Residue replacements in a minibinder against a hydrogenase maturation protease

An arginine on a loop is the most distinctive residue of this site on the hydrogenase maturation protease from Actinomycetota. Its side chain offers both a charged tip for hydrogen bonds and a long stem for packing. Beside it runs a β-strand with backbone groups available for pairing, and beyond that lies a helix rich in charged residues.

Target sequence, which may be one domain of the protein: MRAIVACFGNVLRGDDGVGAAVAAALRAEPLPAGARVLDVGIGGIHLVQELLTGVDVLLVVDTVDLGRPAGTVVVQRPTVRDVTTLSVHERRDELADMHLASPERALMVARGLGVLPPVTWIVGVQSTDTAEPRHGLSEPARRAVPVAAREVRRLLTTEAAGWVPARPDEA

Starting binder, 65 residues: GPKPYKLTNKEYDEFMKELYKEIKKYLKEKGIPKGYKIVHTIDGNDQEIRVFYKDELVVRVEIRD

The two are predicted to dock like this:
């Protein structure tokens, strides 16, 4: 099983730095065999390049805004749009971002290239609603970091236990 | 992800708001202070909310279609 934990977000923008904090927490202890942490930041094209090697499991770590209590860790399957469903205006804006700063853009590109892993999860941290200064995480987000890291490790363990070495076609 | 019960987005949001309110009320009644942590898992129509205090599971709610 080959797995990537892709940690997104801009460390200079308050709770948007949660991905980097989770990456640091995950690197403090060994991961299951075949799993590695990728510190994506705002460079989602780097994730797409890594996916070209053939990846079985992708866990995306980022902030979310789903109306949950601040610091809630939300674990979900991503909804990945087909690039062909974008309007002409949306397509121009999305494809002009060569960094693929958001997970949604990176996953959409990966799907279009046929390299989106068959098992993909979002491990999201509910951000605060307030505009944040440039210095560090809010208290709820900071407290969520070890919880998100634990959920990442739980998912990696669960997927490894159920993984069949001769996997069917990867879409 | 898909919502349980095929509710509208507004009905789902109100349901979740009330559910979180009841969870917080229960935690207060049990004397569990601030510092609890919430994990909400959404896998298709199945949802689970786990609440941890000092790394112990103190609340688990399942929502299934």
């Amino acid at each position: 099983m080959r797995a990537i934990v892709a940690c997104f977000g801009n460390v200079l923008r308050g709770d948007d730095g949660v991905g980097a904090a989770v990456a640091a927490a995950l690197r403090a202890e060994p991961l299951p065999a075949g799993a590695r942490v990728l510190d994506v930041g705002i460079g989602g094209i780097h994730l797409v390049q890594e996916l070209l090697t053939g990846v079985d499991v992708l866990l995306v770590v980022d902030t979310v805004d789903l109306g949950r209590p601040a610091g809630t860790v939300v674990v979900q399957r991503p909804t990945v749009r087909d690039v062909t469903t974008l309007s002409v205006h949306e397509r121009r804006d999305e494809l002009a971002d060569m960094h693929l700063a958001s997970p949604e853009r990176a996953l959409m590109v990966a799907r279009g290239l046929g390299v989106l892993p068959p098992v993909t999860w979002i491990v999201g941290v509910q951000s605060t609603d307030t505009a944040e200064p440039r210095h560090g995480l809010s208290e709820p987000a900071r407290r969520a970091v070890p919880v998100a890291a634990r959920e990442v490790r739980r998912l990696l363990t669960t997927e490894a236990a159920g993984w069949v070495p001769a996997r069917p076609d990867e879409a | 992800g898909p919502k349980p019960y095929k509710l509208t987005n507004k009905e789902y949001d109100e349901f979740m708001k009330e559910l979180y309110k009841e969870i917080k009320k229960y935690l207060k009644e049990k004397g569990i202070p601030k510092g609890y942590k919430i994990v909400h898992t959404i896998d298709g129509n199945d949802q689970e909310i786990r609440v941890f205090y000092k790394d112990e599971l103190v609340v688990r709610v399942e929502i299934r279609d």

All structures here are computed, and so is each verdict on whether a replacement helps, harms or maintains binding; nothing is measured.

In the starting model, the binder's first strand pairs with the target strand through backbone hydrogen bonds from I38, H40 and I42 to target V73 and V75. Binder Y12, Y20 and H40 gather around the loop arginine, R68. Salt bridges join binder D43 to target R77, binder R50 to target E151, and binder D55 to target R150. Each trial alters the current lead, meaning the best design so far, and its replacements are kept only if the variant scores above that lead.

Trial 1. G1->M scores level with the starting design, which remains the current lead. Neither glycine nor methionine makes lasting contact with the target from the binder's N-terminus, so the added hydrophobic side chain appears to have nothing to pack against.

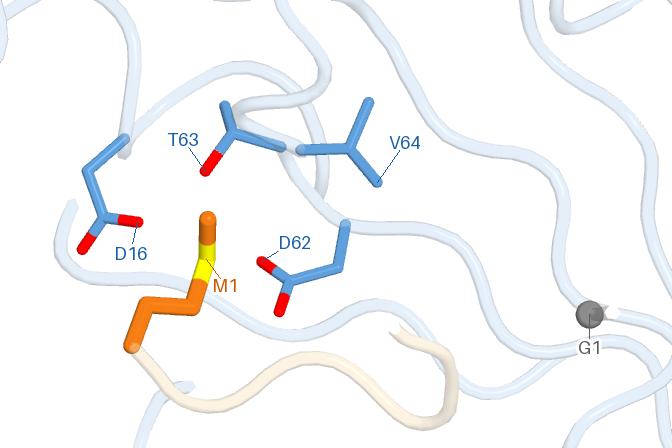
Binder replacement G1->M, with the old binder laid onto the new pose, showing the old residue in gray, the new one in orange and target D16, D62, T63 and V64 in blue. The close-ups each come from a single predicted structure, whose polar contacts are dashed; the discussion ignores those that don't recur across predictions.

Trial 2. I38->V scores about the same as the current lead and is not kept. On the binder's pairing strand, isoleucine rests against target P69 and T72. Valine, one carbon smaller, no longer reaches P69 but retains T72 and the backbone hydrogen bond to target V73. Both residues are β-branched and suit a strand, which may explain the tolerance.

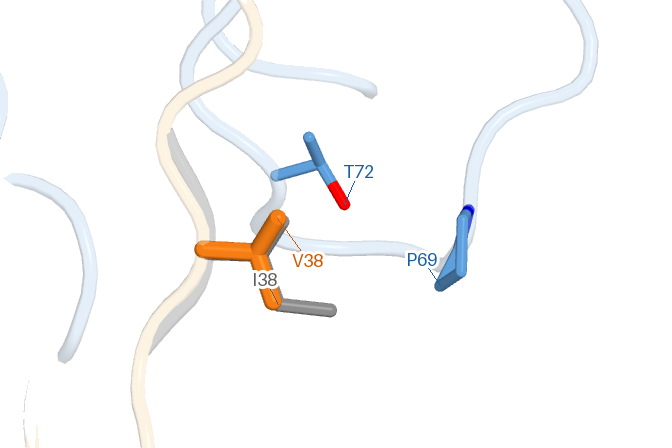
Binder replacement I38->V with target P69 and T72.

Trial 3. Y20->F scores above the current lead and is carried forward. From the binder's first helix, either ring lies against target R68 and P69, so the contacts alone do not explain the gain. One possibility is that the tyrosine hydroxyl is partly shielded from water without finding a hydrogen-bond partner, a cost that phenylalanine avoids.

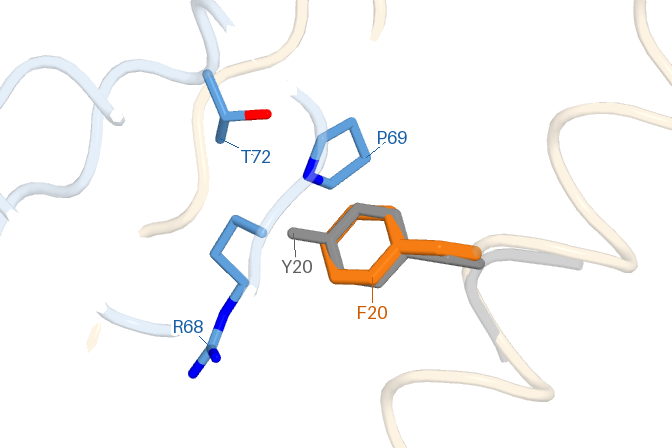
Binder replacement Y20->F with target R68, P69 and T72.

Trial 4. With P4->L, the design scores on a par with the current lead, and proline stays. The position lies in the binder's N-terminal loop, where neither the rigid proline nor the more flexible leucine settles against the target.

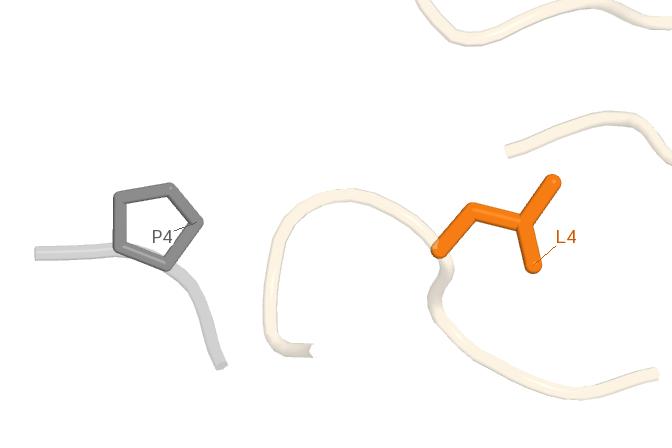
Binder replacement P4->L, with the old binder laid onto the new pose and no target residue near enough to draw.

Trial 5. F20->Y + F52->L scores below the current lead and is dropped. The restored tyrosine still lies against target R68 and P69. On the binder's second strand, leucine loses the light touch that F52 has on target R150. Reversing trial 3 could account for the decline by itself, so the cost of L52, if any, is unknown.

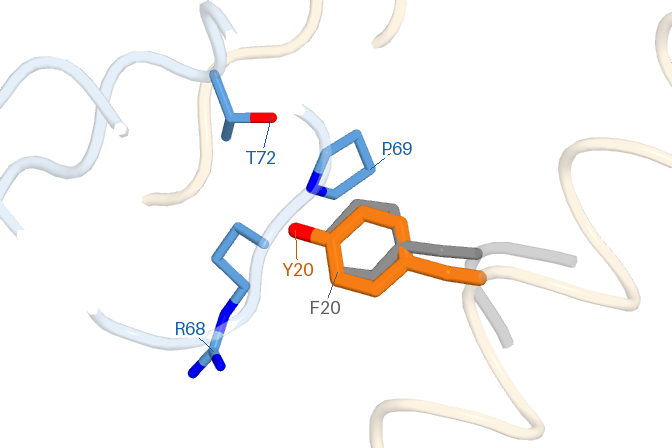
Binder replacement F20->Y with target R68, P69 and T72.

Trial 6. F15->Y + K37->N scores above the current lead, and both replacements are kept. Binder position 15 has no stable target contact with either ring, while position 37 rests on target V147 before and after. The new feature is a backbone hydrogen bond from binder Y36 to target R143. Removing a lysine near that arginine may ease charge repulsion, but the two replacements are not tested separately and neither can take the credit.

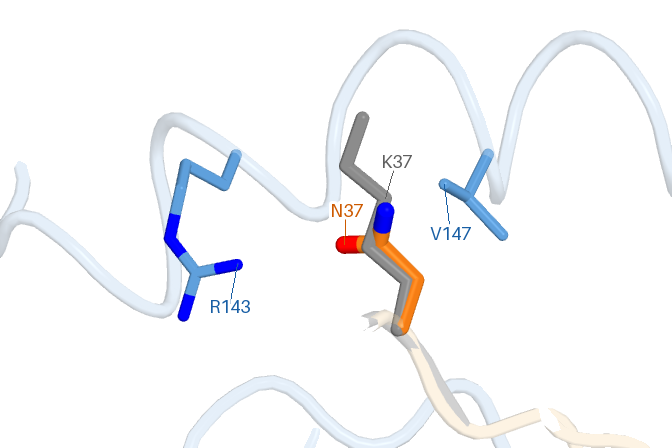
Binder replacement K37->N with target R143 and V147.

Trial 7. F20->R + R50->A + F52->R scores far below the current lead and is discarded. The binder adopts a different pose. Its residue 20 leaves target R68 and P69 and only grazes W121, its A50 cannot form the salt bridge to target E151, and its R52 sits close to the like-charged target R68. Exchanging aromatic rings for positive charges plausibly suits this arginine-rich site poorly, although the individual effects cannot be separated.

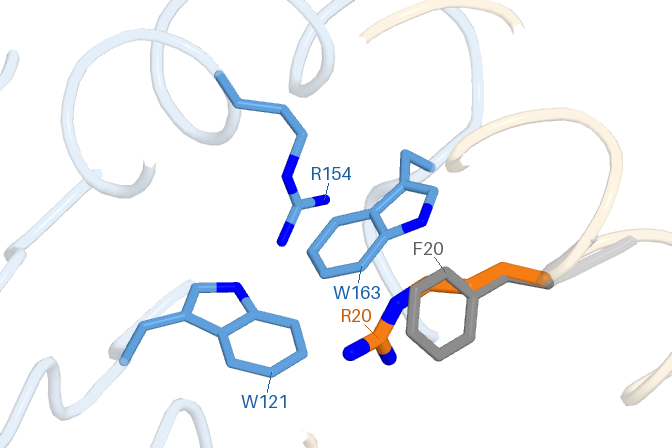
Binder replacement F20->R, with the old binder laid onto the new pose and target W121, R154 and W163 drawn.

Trial 8. The pair F20->Y + I38->Q scores below the current lead, which stands. Binder Q38 keeps the backbone hydrogen bond to target V73 but gives up the packing on P69 and T72, while binder Y20 stays against R68 and P69. Elsewhere, binder K24 and H40 stop packing on target P69 and R68 respectively, and binder V39 gains contact with target V73. A looser fit around the target loop may contribute, but the tyrosine is already disfavored on its own.

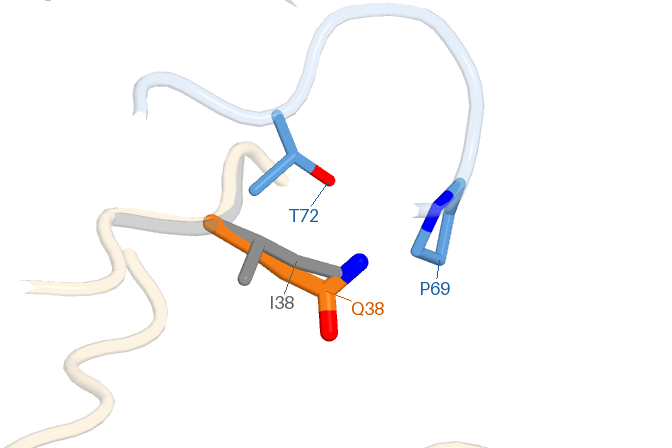
Binder replacement I38->Q with target P69 and T72.

Trial 9. E29->K scores level with the current lead and is not adopted. This position on the binder's first helix has no persistent target contact with either charge, which probably explains why the reversal matters so little.

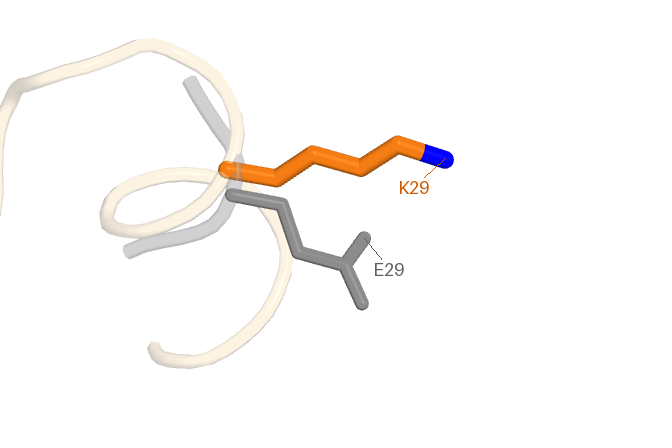
Binder replacement E29->K, with no target residue near enough to draw.

Trial 10. After M16->L, the design scores much like the current lead, so methionine stays. Leucine brushes target R68 from the binder's first helix, where methionine has no regular contact, and the backbone hydrogen bond from binder Y36 to target R143 disappears. These changes may be minor or may offset each other.

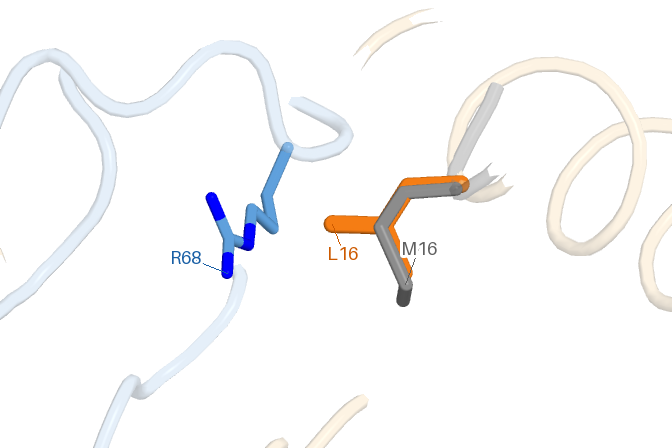
Binder replacement M16->L with target R68.

Trial 11. N37->M + H40->Y + F52->D scores far below the current lead and is rejected. Binder H40 hydrogen-bonds to and packs against target R68 while its backbone pairs with V73 and V75. In the variant's altered pose, Y40 keeps the pairing only with V75 and lies against target V75 and E151. Binder M37 leaves target V147 for glancing contact with R77 and T79, and binder D52 loses the packing on target R150. The larger tyrosine may be unable to fill the histidine's role beside R68, though the other replacements could also drive the shift.

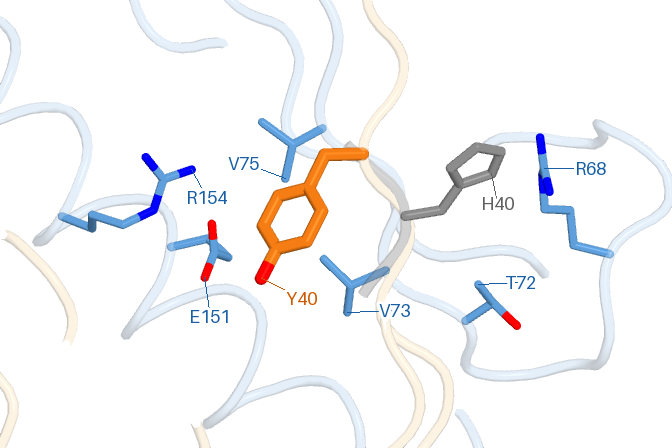
Binder replacement H40->Y with target R68, T72, V73, V75, E151 and R154.

Trial 12. G35->A + I38->H + D55->L scores about even with the current lead, and none of the three is kept. Binder A35 makes fuller contact with target R143, and binder H38 preserves the packing on P69 and T72 along with the strand pairing. Binder L55 trades the salt bridge to target R150 for packing on P146, V147 and R150 and a backbone hydrogen bond to R150. Binder N37 leaves V147 and hydrogen-bonds to target R143 and the backbones of G71 and P140, while binder K24 and Y36 lose their contacts with P69 and R143. Gains and losses appear to balance, so new contacts do not by themselves imply stronger predicted binding.

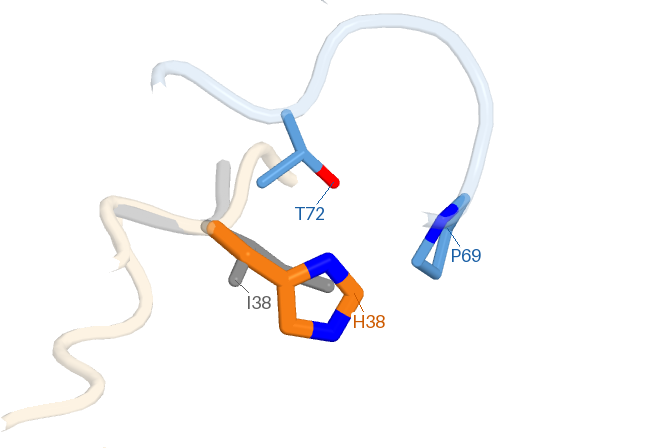
Binder replacement I38->H with target P69 and T72.

Trial 13. M16->L + E56->K scores neither above nor below the current lead, which is retained. Binder L16 again skims target R68, and this time binder H40 loses its packing on that arginine. Position 56, on the binder's third strand, makes no lasting target contact as glutamate or lysine. The result agrees with the neutral outcome for leucine alone.

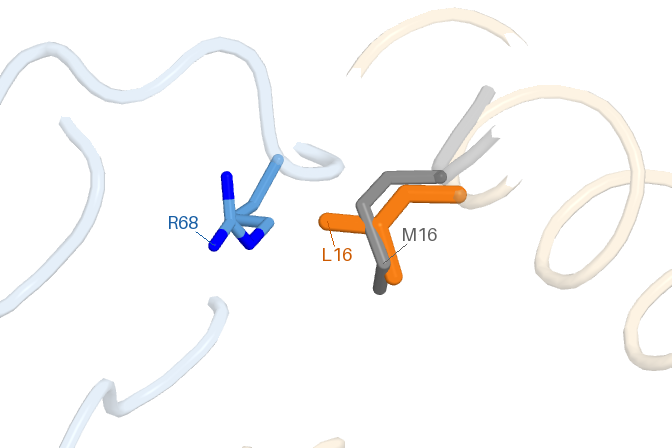
Binder replacement M16->L with target R68.

Trial 14. With Y12->F + D43->Y, the design scores below the current lead and is set aside. Lacking the hydroxyl, binder F12 loses the hydrogen bond to target R68 and hardly reaches it. Binder Y43 lies against target R77 and W121 but cannot replace the aspartate's salt bridge to R77. Binder I42 also gains contact with target Q76. The added packing seemingly fails to make up for the lost polar bonds to the arginines, though either replacement could be responsible.

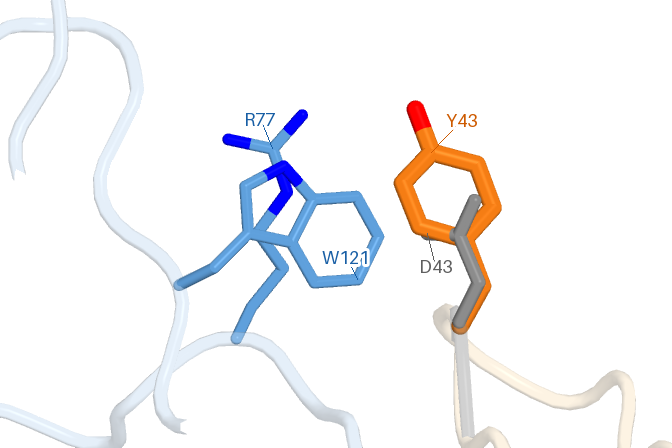
Binder replacement D43->Y with target R77 and W121.

Trial 15. F20->Y + Y36->Q + I38->G scores far below the current lead and is not carried forward. The binder cannot be placed reliably on the target, so there are no new contacts to interpret. Glycine removes the side chain that meets target P69 and T72 and generally destabilizes β-strands, which could undermine the pairing. The disfavored Y20 and the loss of the ring at binder position 36 may add to the damage.

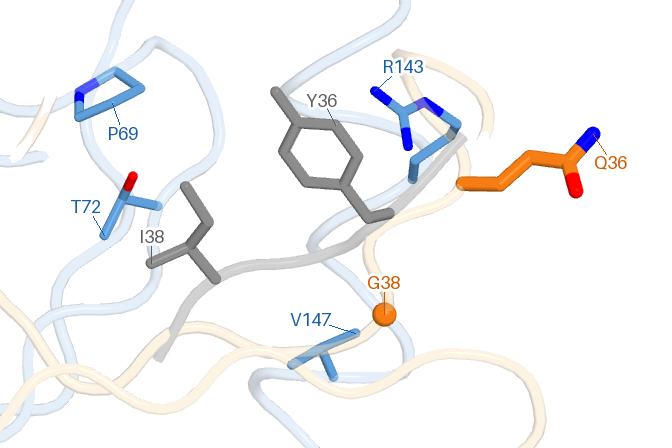
Binder replacements I38->G + Y36->Q, with the variant laid onto the earlier design's pose and target P69, T72, R143 and V147 drawn.

Trial 16. Y12->F + N37->H + D43->Y scores below the current lead, leaving it in place. As in trial 14, the hydrogen bond to target R68 and the salt bridge to target R77 are lost, and binder I42 meets target Q76. Here binder Y43 packs only on target W121. Binder H37 reaches target R143 as well as V147, but binder Y36 loses its backbone bond to R143. The repeated decline points to the shared replacements at 12 and 43 without distinguishing between them.

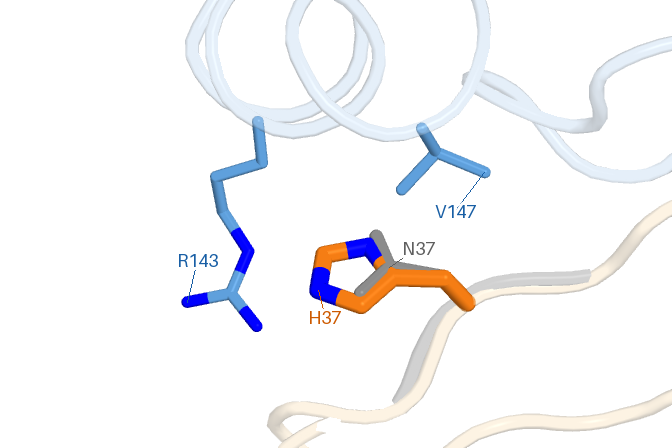
Binder replacement N37->H with target R143 and V147.

Trial 17. P4->L + Y5->S + L7->M scores above the current lead and takes its place. All three positions lie in the binder's N-terminal loop and have no sustained target contact before or after, so the contacts do not explain the gain. An effect on the binder's own conformation is possible. L4 alone is neutral on an earlier lead, which suggests a role for the other replacements or for the combination.

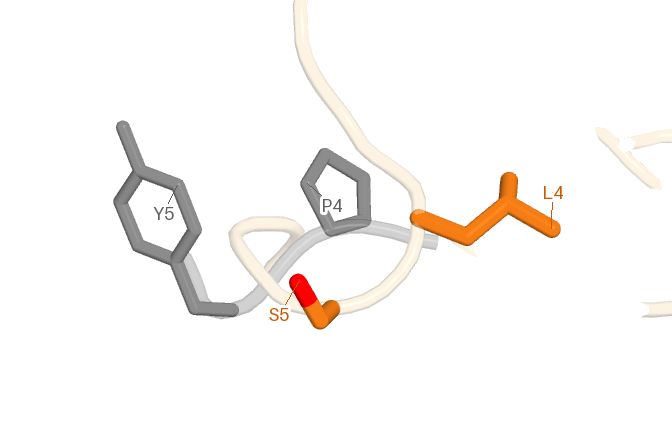
Binder replacements P4->L + Y5->S, with no target residue near enough to draw.

Trial 18. R50->Q scores level with the current lead, and arginine stays. Binder R50 forms a salt bridge with target E151 but also lies near the positive target R154. Glutamine gives up both and only grazes target R68 in a different pose. The lost attraction and repulsion may roughly cancel, although the change of pose makes that reading uncertain.

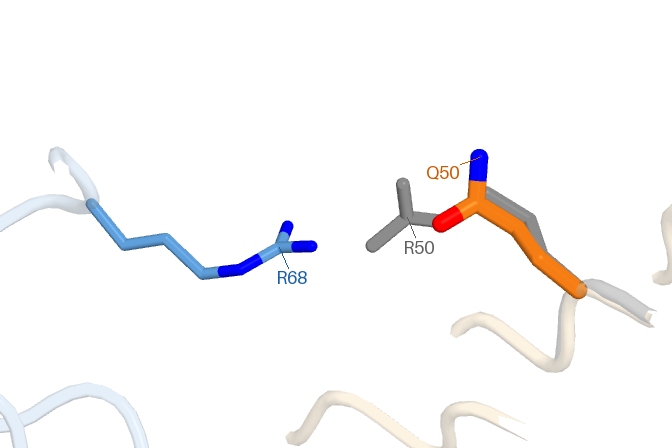
Binder replacement R50->Q, with the old binder laid onto the new pose and target R68 drawn.

The best design overall is the lead from trial 17, which carries P4->L + Y5->S + L7->M + F15->Y + Y20->F + K37->N. It scores far above the starting design, and its interface is predicted with confidence.

Final binder sequence: GPKLSKMTNKEYDEYMKELFKEIKKYLKEKGIPKGYNIVHTIDGNDQEIRVFYKDELVVRVEIRD

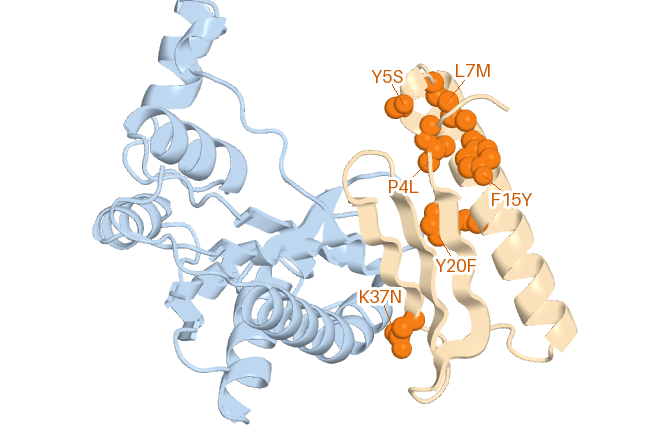
The whole final complex, with the target in pale blue, the binder in pale orange and the side chains that differ from the start as orange spheres.

The predictions favor a binder whose strand pairs with target V73 and V75 through the backbone at positions 38, 40 and 42, with binder V39 and T41 resting on target E151 and V75. Position 38 suits a side chain that packs on target T72. Isoleucine and valine both serve, as does histidine in combination, whereas glutamine and glycine appear only in variants that score lower.

Around target R68 and P69, the clearest preference is for phenylalanine over tyrosine at binder position 20. The predictions also favor keeping polar partners for the target's arginines: binder Y12 and H40 for R68, and the acidic D43 for R77. That evidence comes from combined replacements, as does the support for a neutral asparagine at binder position 37, near target R143 and V147, and for the changes outside the interface at 4, 5, 7 and 15. The salt bridges from binder R50 and D55 appear more dispensable, since variants lacking either one score level.

The changes to avoid, according to the predictions, are those found in the poorest combinations: arginines in place of the rings at binder positions 20 and 52, tyrosine in place of H40, and glycine in the pairing strand.